Engineer: The binder covers a mostly helical surface of competence protein ComN from Bacillaceae, where hydrophobic patches lie beside charged side chains.

The target sequence, possibly a single domain, is MEKHPAEIYKDHLRPFLYSKLEEFKILGYDDVEHESLWSYLIHKKWKQKKELPLHELAGHILSVKIGDFMNYATVEAFKSSNWLESDEGQEALDELLR

The starting minibinder is GMTRRERLLRFLEELRRISARVLKILAKKGEDAIGKFYEFLEIFRKALREAVATGDFERVMEEFREEVRELLRKYGFDPELLEREEEAQ

Structure prediction before any mutation:
């Protein structure tokens, strides 16, 4: 399978994604982008690419906790070439690879 | 006691738990379920906004449960399904 099975439901799931972003904003995290949340779901929460019915996908979106998402987002920012090109990123990478 | 943030986090945890159960119940009957999931989502979002605006988490949770019970009745489900725990075998 080339694409994640949940992709066929993305348009139907958008209202749930926006609701979760509203929740994040209430908790003090107002810079979260829609695609970052979708990436978290696809690559971390639904990593096994199991076919799930729409109600389970919706429930999973509503169940996302800010802490779990922010941990993922931090790792993804660390992988960004911009941070890796900085002095701070190069030092962190050298420490990791030693 | 508990801080406002701690009470909000507990409210959100309960809201998430109820949401998972309600979506599962609404999915059990009918061919096209997306509209009833959206109706639930609006009840969910109303509760979230009201809890933040008022800080009265207990009252808002009670109102949320009642609105969900009404939604379940609308679609032909027993509203007591919301409160029923999974029983031991």
């Amino acid at each position: 399978m080339e694409k994640h099975p949940a992709e066929i439901y993305k348009d139907h799931l958008r209202p749930f994604l926006y609701s979760k972003l509203e929740e994040f904003k209430i908790l003090g995290y107002d810079d979260v982008e829609h695609e970052s949340l979708w990436s978290y779901l696809i690559h971390k929460k639904w990593k096994q690419k199991k076919e799930l019915p729409l109600h389970e996908l919706a429930g999973h979106i509503l169940s996302v906790k800010i802490g779990d998402f922010m941990n993922y987002a931090t790792v993804e920012a660390f992988k960004s070439s911009n941070w890796l090109e900085s002095d701070e990123g190069q030092e962190a990478l050298d420490e990791l690879l030693r | 006691g508990m801080t406002r943030r701690e009470r909000l986090l507990r409210f959100l945890e309960e809201l998430r738990r109820i949401s998972a159960r309600v979506l599962k119940i609404l999915a059990k009957k009918g061919e096209d379920a997306i509209g009833k999931f959206y109706e639930f989502l609006e009840i969910f979002r109303k509760a979230l906004r009201e809890a933040v605006a008022t800080g009265d988490f207990e009252r808002v949770m009670e109102e949320f449960r009642e609105e969900v019970r009404e939604l379940l009745r609308k679609y032909g489900f027993d509203p007591e399904l919301l409160e029923r725990e999974e029983e031991a075998q």

Analyst: It makes contact through two helices. All structures and binding effects here are computed, so experiments might disagree.

Engineer: The first step makes Y38T and R49N in the binder's second helix. Tyr38 hydrogen-bonds to target His12's backbone and rests on Pro15 and Phe16, while Arg49 salt-bridges target Glu22. What happens?

Analyst: Predicted binding is greatly reduced. Thr38 has no stable contact, and Asn49 hydrogen-bonds to Glu22 without the charge pairing. Either loss could contribute.

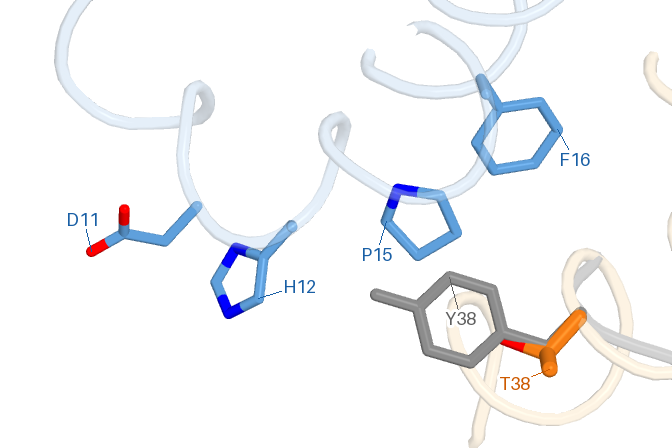
Y38T beside target His12, Pro15 and Phe16, with old side chains gray, new ones orange and target residues blue. Throughout, dashed lines are the polar contacts of just the one model drawn; a bond that most other predictions lack is treated as absent in the text.

Engineer: What about Y38D at that same patch, with S19L, where the serine grazes target Leu62?

Analyst: The pair is expected to hurt badly. No reliable pose emerges, leaving the cause unclear.

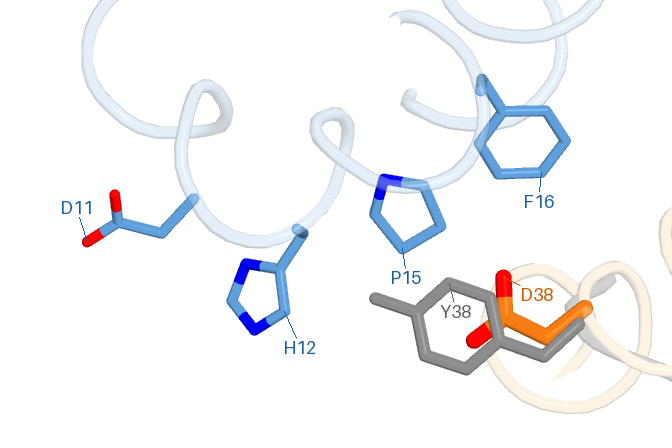
Y38D overlaid on the working design's pose, near target Pro15 and Phe16.

Engineer: In the first helix, L8R and L23A replace leucines lying against target Leu27 and Ala58, respectively. How do they fare?

Analyst: They come out far behind in the prediction, without a dependable pose. Charging one hydrophobic contact and shrinking another may remove needed packing.

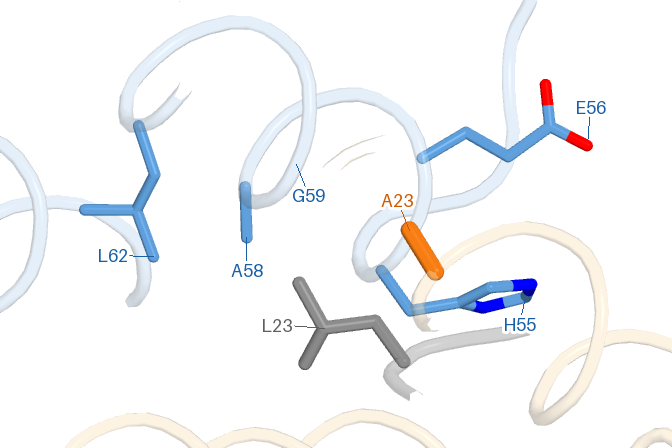
L23A near target Ala58, Gly59 and Leu62.

Engineer: Take R5Y, F40L, F44M and R49N. Arg5 brushes target Leu27, Phe40 grazes target Leu62, Phe44 packs against it, and Arg49 pairs with target Glu22.

Analyst: These are predicted to impair binding. Tyr5 packs against Leu27 and bonds to its backbone, and Met44 retains Leu62, but the position 49 salt bridge disappears, perhaps outweighing the gains.

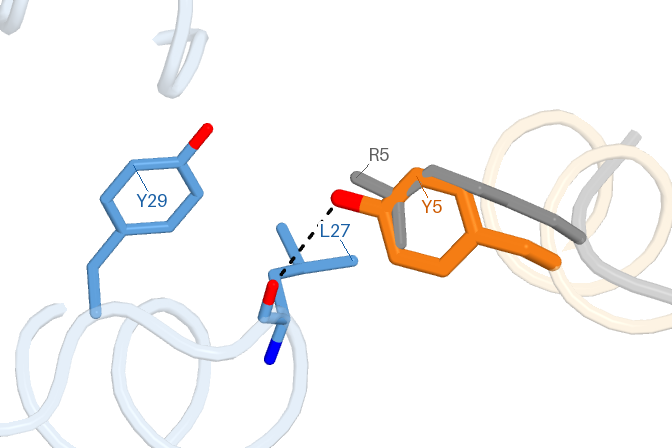
R5Y beside target Leu27 and Tyr29.

Engineer: And E13D, L23H, K24M and F44M? The old residues respectively salt-bridge target Lys65, touch Ala58, skim His55 and cover Leu62.

Analyst: Predicted binding is sharply reduced, and placement is uncertain. Polar histidine may suit the Ala58 patch poorly, but nothing isolates it.

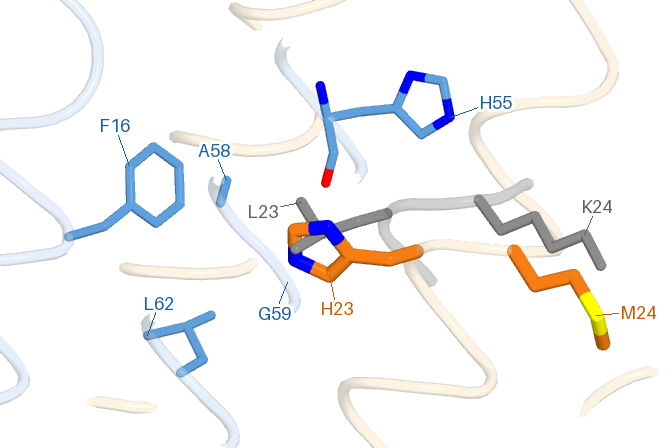
L23H and K24M near target His55, Ala58 and Leu62.

Engineer: Consider S19Y, F37M, Y38I and F44M. Ser19 and Phe44 border target Leu62, Phe37 meets target Phe16 and His55, and Tyr38 covers the His12 patch.

Analyst: They are expected to hurt. Tyr19 bonds to the backbone of target Leu62 and Ser63, and both methionines preserve packing. Ile38 loses the His12 hydrogen bond, though the contacts don't settle the cause.

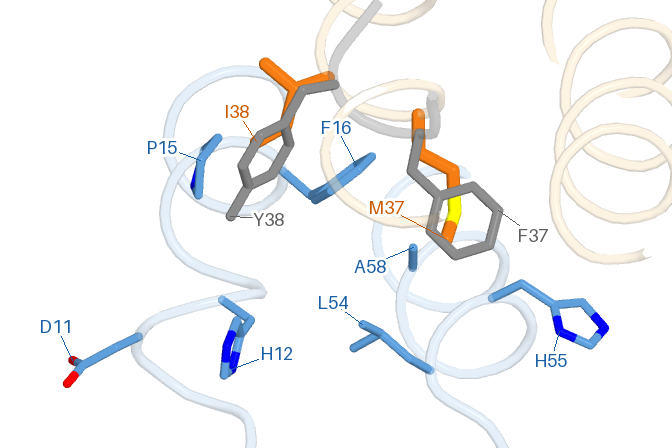
Y38I and F37M near target Pro15, Phe16 and His55.

Engineer: How about L12A, E13R, F37S and F44Y? On the target, Leu12 touches Glu23 and Leu27, Glu13 pairs with Lys65, Phe37 meets Phe16 and His55, and Phe44 covers Leu62.

Analyst: This is predicted to diminish binding greatly. Tyr44 adds a hydrogen bond to Glu23, but Ala12 loses Leu27, Ser37 loses His55, and the Lys65 bridge goes. Those losses probably dominate.

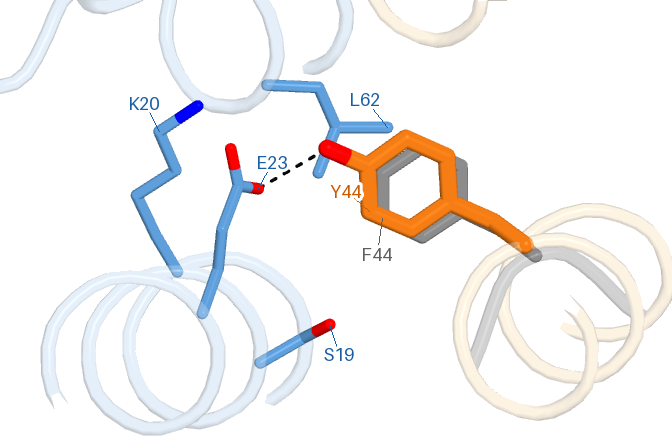
F44Y among target Ser19, Glu23 and Leu62.

Engineer: What of A20P and F40L? Ala20 has no lasting target contact, and Phe40 only grazes target Leu62.

Analyst: They are predicted to improve binding and enter the working design. Pro20 settles against target Gly59, Leu40 makes no stable contact, and binder Arg16 reaches target Lys65. Proline's ring may fill the room beside glycine, though either mutation could be responsible.

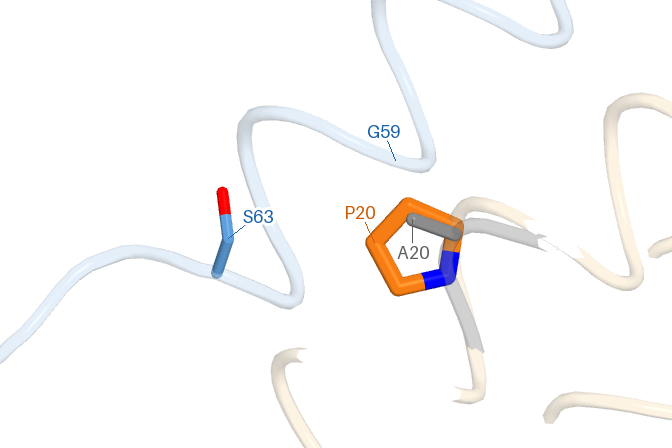
A20P beside target Gly59 and Ser63.

Engineer: From there, take L12P and F44Y, where leucine touches target Glu23 and Leu27, and phenylalanine covers target Leu62.

Analyst: The pair comes out behind in the prediction. Tyr44 again bonds to Glu23, but Pro12 loses Leu27. Proline also lacks a backbone amide hydrogen and may disturb the helix here.

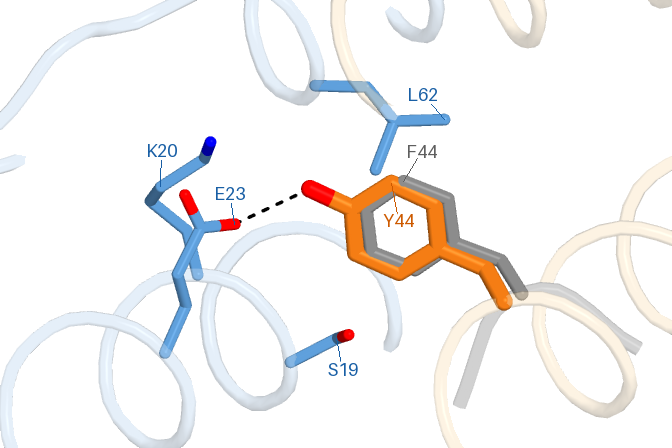
F44Y near target Lys20, Glu23 and Leu62.

Engineer: Next are L9Q, L12V, L41F and R49E. Leu9 skims target Leu27, Leu12 packs there, Leu41 covers target Pro15, Phe16 and Ser19, and Arg49 bridges to target Glu22.

Analyst: They are expected to hurt substantially. Phe41 shifts toward target Ala58, Ile61 and Leu62, leaving Pro15 and Ser19. Thinner Leu27 coverage and the lost salt bridge may also count.

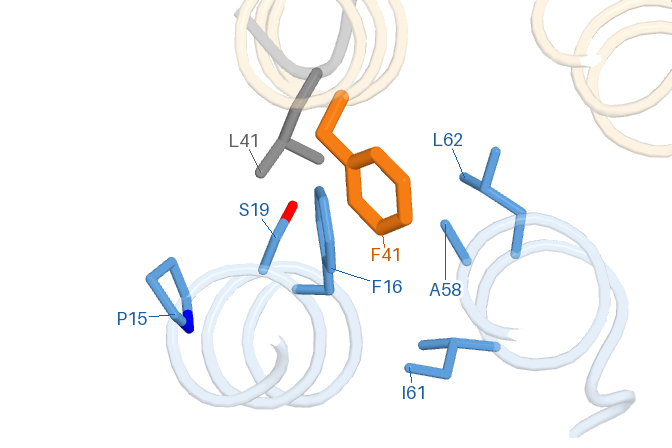
L41F among target Phe16, Ala58, Ile61 and Leu62.

Engineer: And R21L, F37M, F44V and L48R? Arg21 has no regular target contact, Phe37 now meets target Leu54 and His55, Phe44 covers target Leu62, and Leu48 touches target Glu23 and Ile26.

Analyst: These are predicted to boost binding, so all join the working design. Arg48 keeps that packing, salt-bridges target Glu22 and hydrogen-bonds to target Ser19's side chain and backbone, while Arg49's bridge lapses. Met37 adds target Phe16, and Leu21 and Val44 lack steady contacts. Arginine's long stem and charged tip plausibly suit this mixed surface, but its share is not isolated.

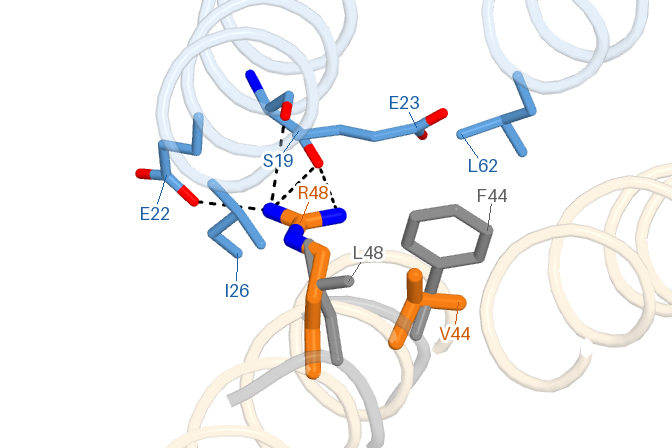
L48R and F44V near target Ser19, Glu22, Ile26 and Leu62.

Engineer: What about L12E, R16V, A27K and R45L? Leu12 touches target Leu27 and Ala27 touches target His55, while Arg16 and Arg45 salt-bridge target Glu23 and Glu22, respectively.

Analyst: Predicted binding is much reduced. Lys27 retains His55, but both bridges vanish and Glu12 sits near Glu23. Repulsion replacing attraction is a likely cost.

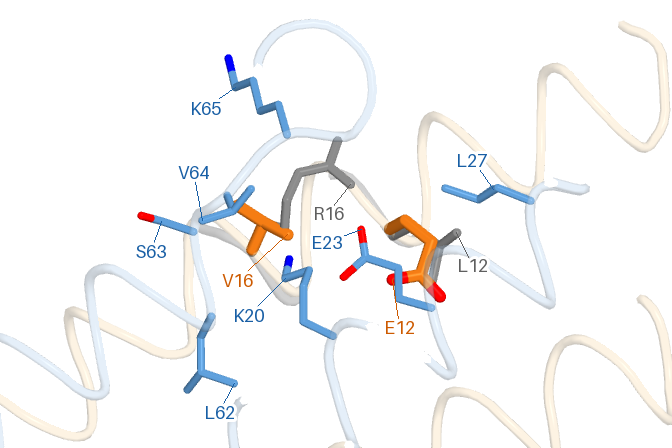
R16V and L12E near target Glu23, Leu27 and Ser63.

Engineer: Take A27L and M37Q. Both old residues touch target His55, and Met37 also reaches Phe16 and Leu54.

Analyst: They come out far behind in the prediction. The new leucine still touches His55, but Gln37 keeps only Phe16, and binder Tyr38 loses its backbone bond. Polarity at 37 or bulk at 27 may unsettle this end.

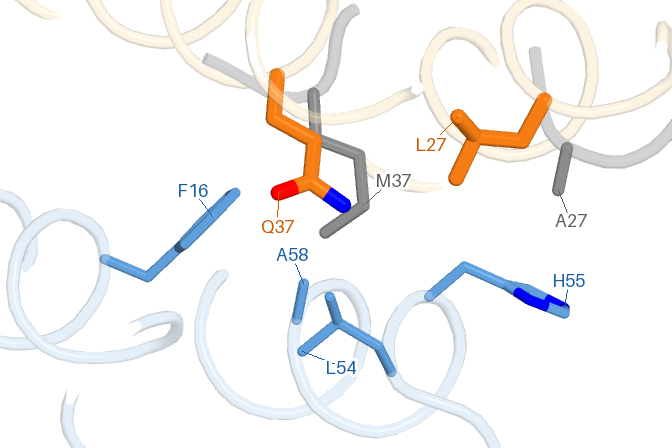
M37Q and A27L beside target Phe16, Leu54 and His55.

Engineer: How do P20T, M37R, Y38S and R48N fare? Pro20 meets target Gly59, Met37 and Tyr38 flank target Phe16, and Arg48 engages target Ser19 and Glu22.

Analyst: They are predicted to impair binding severely, with no trustworthy pose. Disrupting several contact patches together may be too much.

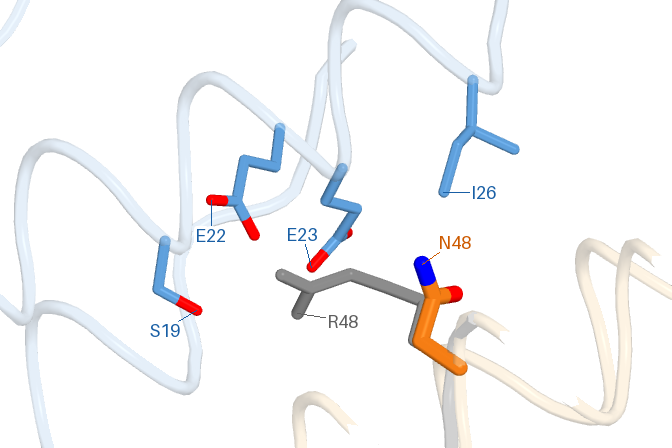
R48N overlaid on the working design's pose, near target Ser19 and Glu22.

Engineer: And A27K, M37R, L41N and R48Y? Ala27 touches target His55, Met37 and Leu41 share target Phe16, and Arg48 pairs with target Glu22.

Analyst: These are expected to hurt greatly, and the binder cannot be placed reliably. Polar groups around Phe16 could replace hydrophobic packing with costly desolvation.

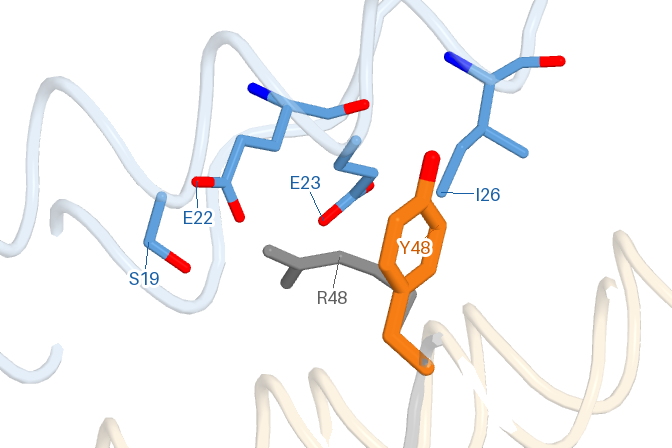
R48Y overlaid on the working design's pose, near target Glu22 and Ile26.

Engineer: Consider R5L, L12G, S19R and I34R. Arg5 bonds to target Leu27's backbone, Leu12 packs on that residue, Ser19 grazes target Leu62, and Ile34 meets target His12 and Leu54.

Analyst: Predicted binding is heavily reduced, with no clear pose. Glycine and arginine may strip hydrophobic contacts from both ends of the site.

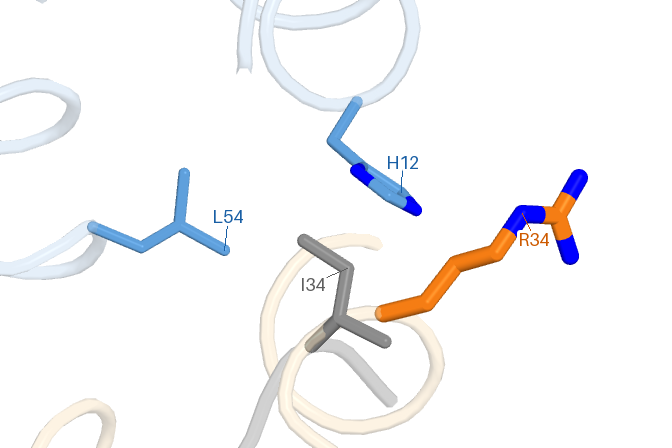
I34R overlaid on the working design's pose, beside target His12 and Leu54.

Engineer: What of R16N and K24F? Arg16 salt-bridges target Glu23 and touches Ser63 and Lys65, while Lys24 skims target His55.

Analyst: Predicted binding is about unchanged, so the working design stays. Asn16 hydrogen-bonds to Glu23 and touches target Leu62, perhaps compensating for the bridge. Phe24 remains peripheral.

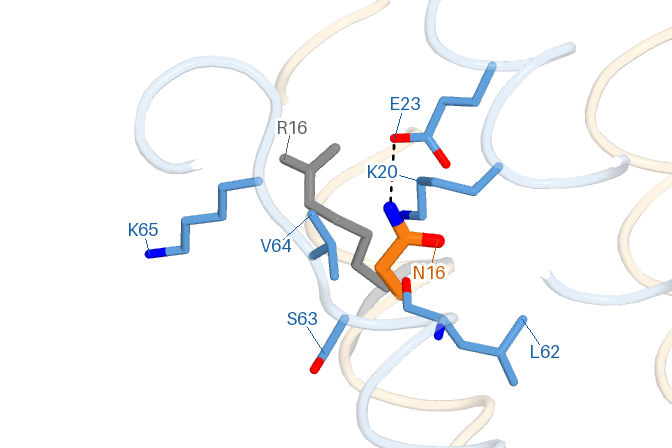
R16N among target Glu23, Leu62 and Ser63.

Engineer: And R5A with Y38E? The old residues bond to the target backbone at Leu27 and His12, and Tyr38 also covers Pro15 and Phe16.

Analyst: Predicted binding is essentially level, and neither is kept. Both bonds disappear, and Glu38 merely brushes Pro15 and Phe16. The contacts don't explain this tolerance, which cautions against blaming earlier losses on removing Tyr38 alone.

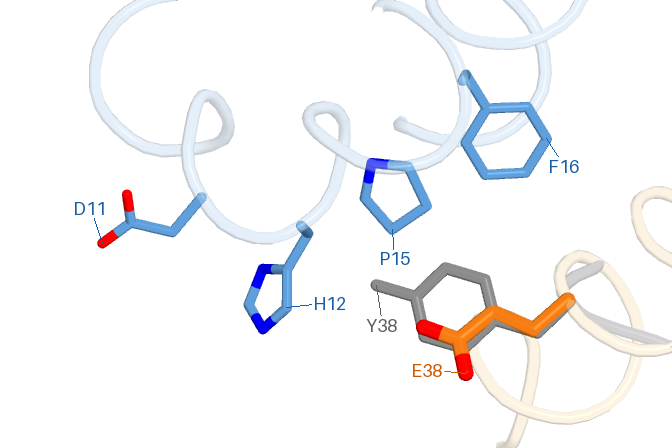
Y38E near target His12, Pro15 and Phe16.

Engineer: Take S19I, P20S, I34W and R48H. On the target, Ser19 grazes Leu62, Pro20 meets Gly59, Ile34 touches His12 and Leu54, and Arg48 engages Ser19 and Glu22.

Analyst: The set is predicted to diminish binding. Ile19 packs against Leu62 and Trp34 spreads onto target Tyr9, Leu13 and Phe16, but Ser20 loses Gly59 and His48 loses arginine's polar bonds. Extra packing apparently fails to compensate.

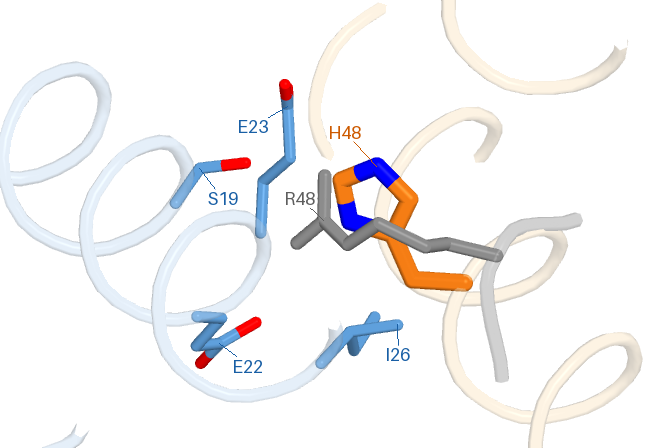
R48H near target Ser19, Glu22, Glu23 and Ile26.

Engineer: Which design is best overall, and what does this target want?

Analyst: The one carrying A20P, R21L, F37M, F40L, F44V and L48R comes out far ahead of the start in the prediction, with a confidently modelled interface.

Its sequence is GMTRRERLLRFLEELRRISPLVLKILAKKGEDAIGKMYELLEIVRKARREAVATGDFERVMEEFREEVRELLRKYGFDPELLEREEEAQ

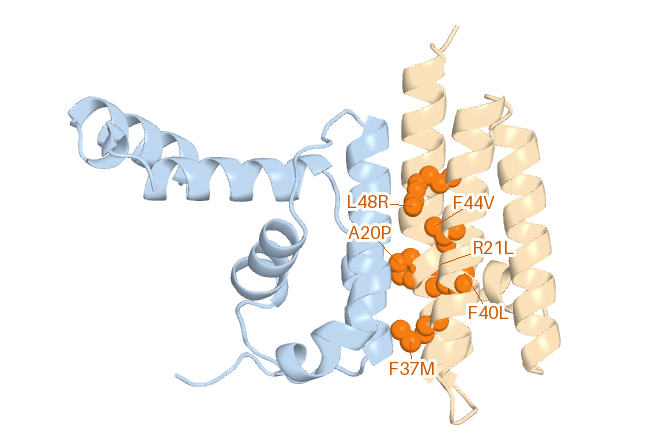
The final complex, with target pale blue, binder pale orange and changed side chains as orange spheres.

Analyst: The predictions favor hydrophobic binder residues Ile34, Met37 and Leu41 over target Pro15, Phe16 and Leu54, with Leu23 against target Ala58 and Leu62, and Leu12 against target Leu27. Compact Pro20 and Ala27 fit beside target Gly59 and His55. Arg45 and Arg48 supply positive charge to target Glu22, while Arg16 or a hydrogen-bonding substitute meets target Glu23. Binder positions 5, 24 and 38 appear to allow some variation.

They disfavor shrinking or charging the hydrophobic anchors, placing acids beside the target's glutamates, and trading Arg48's polar bonds for packing. Since mutations come in groups, these preferences remain inferences.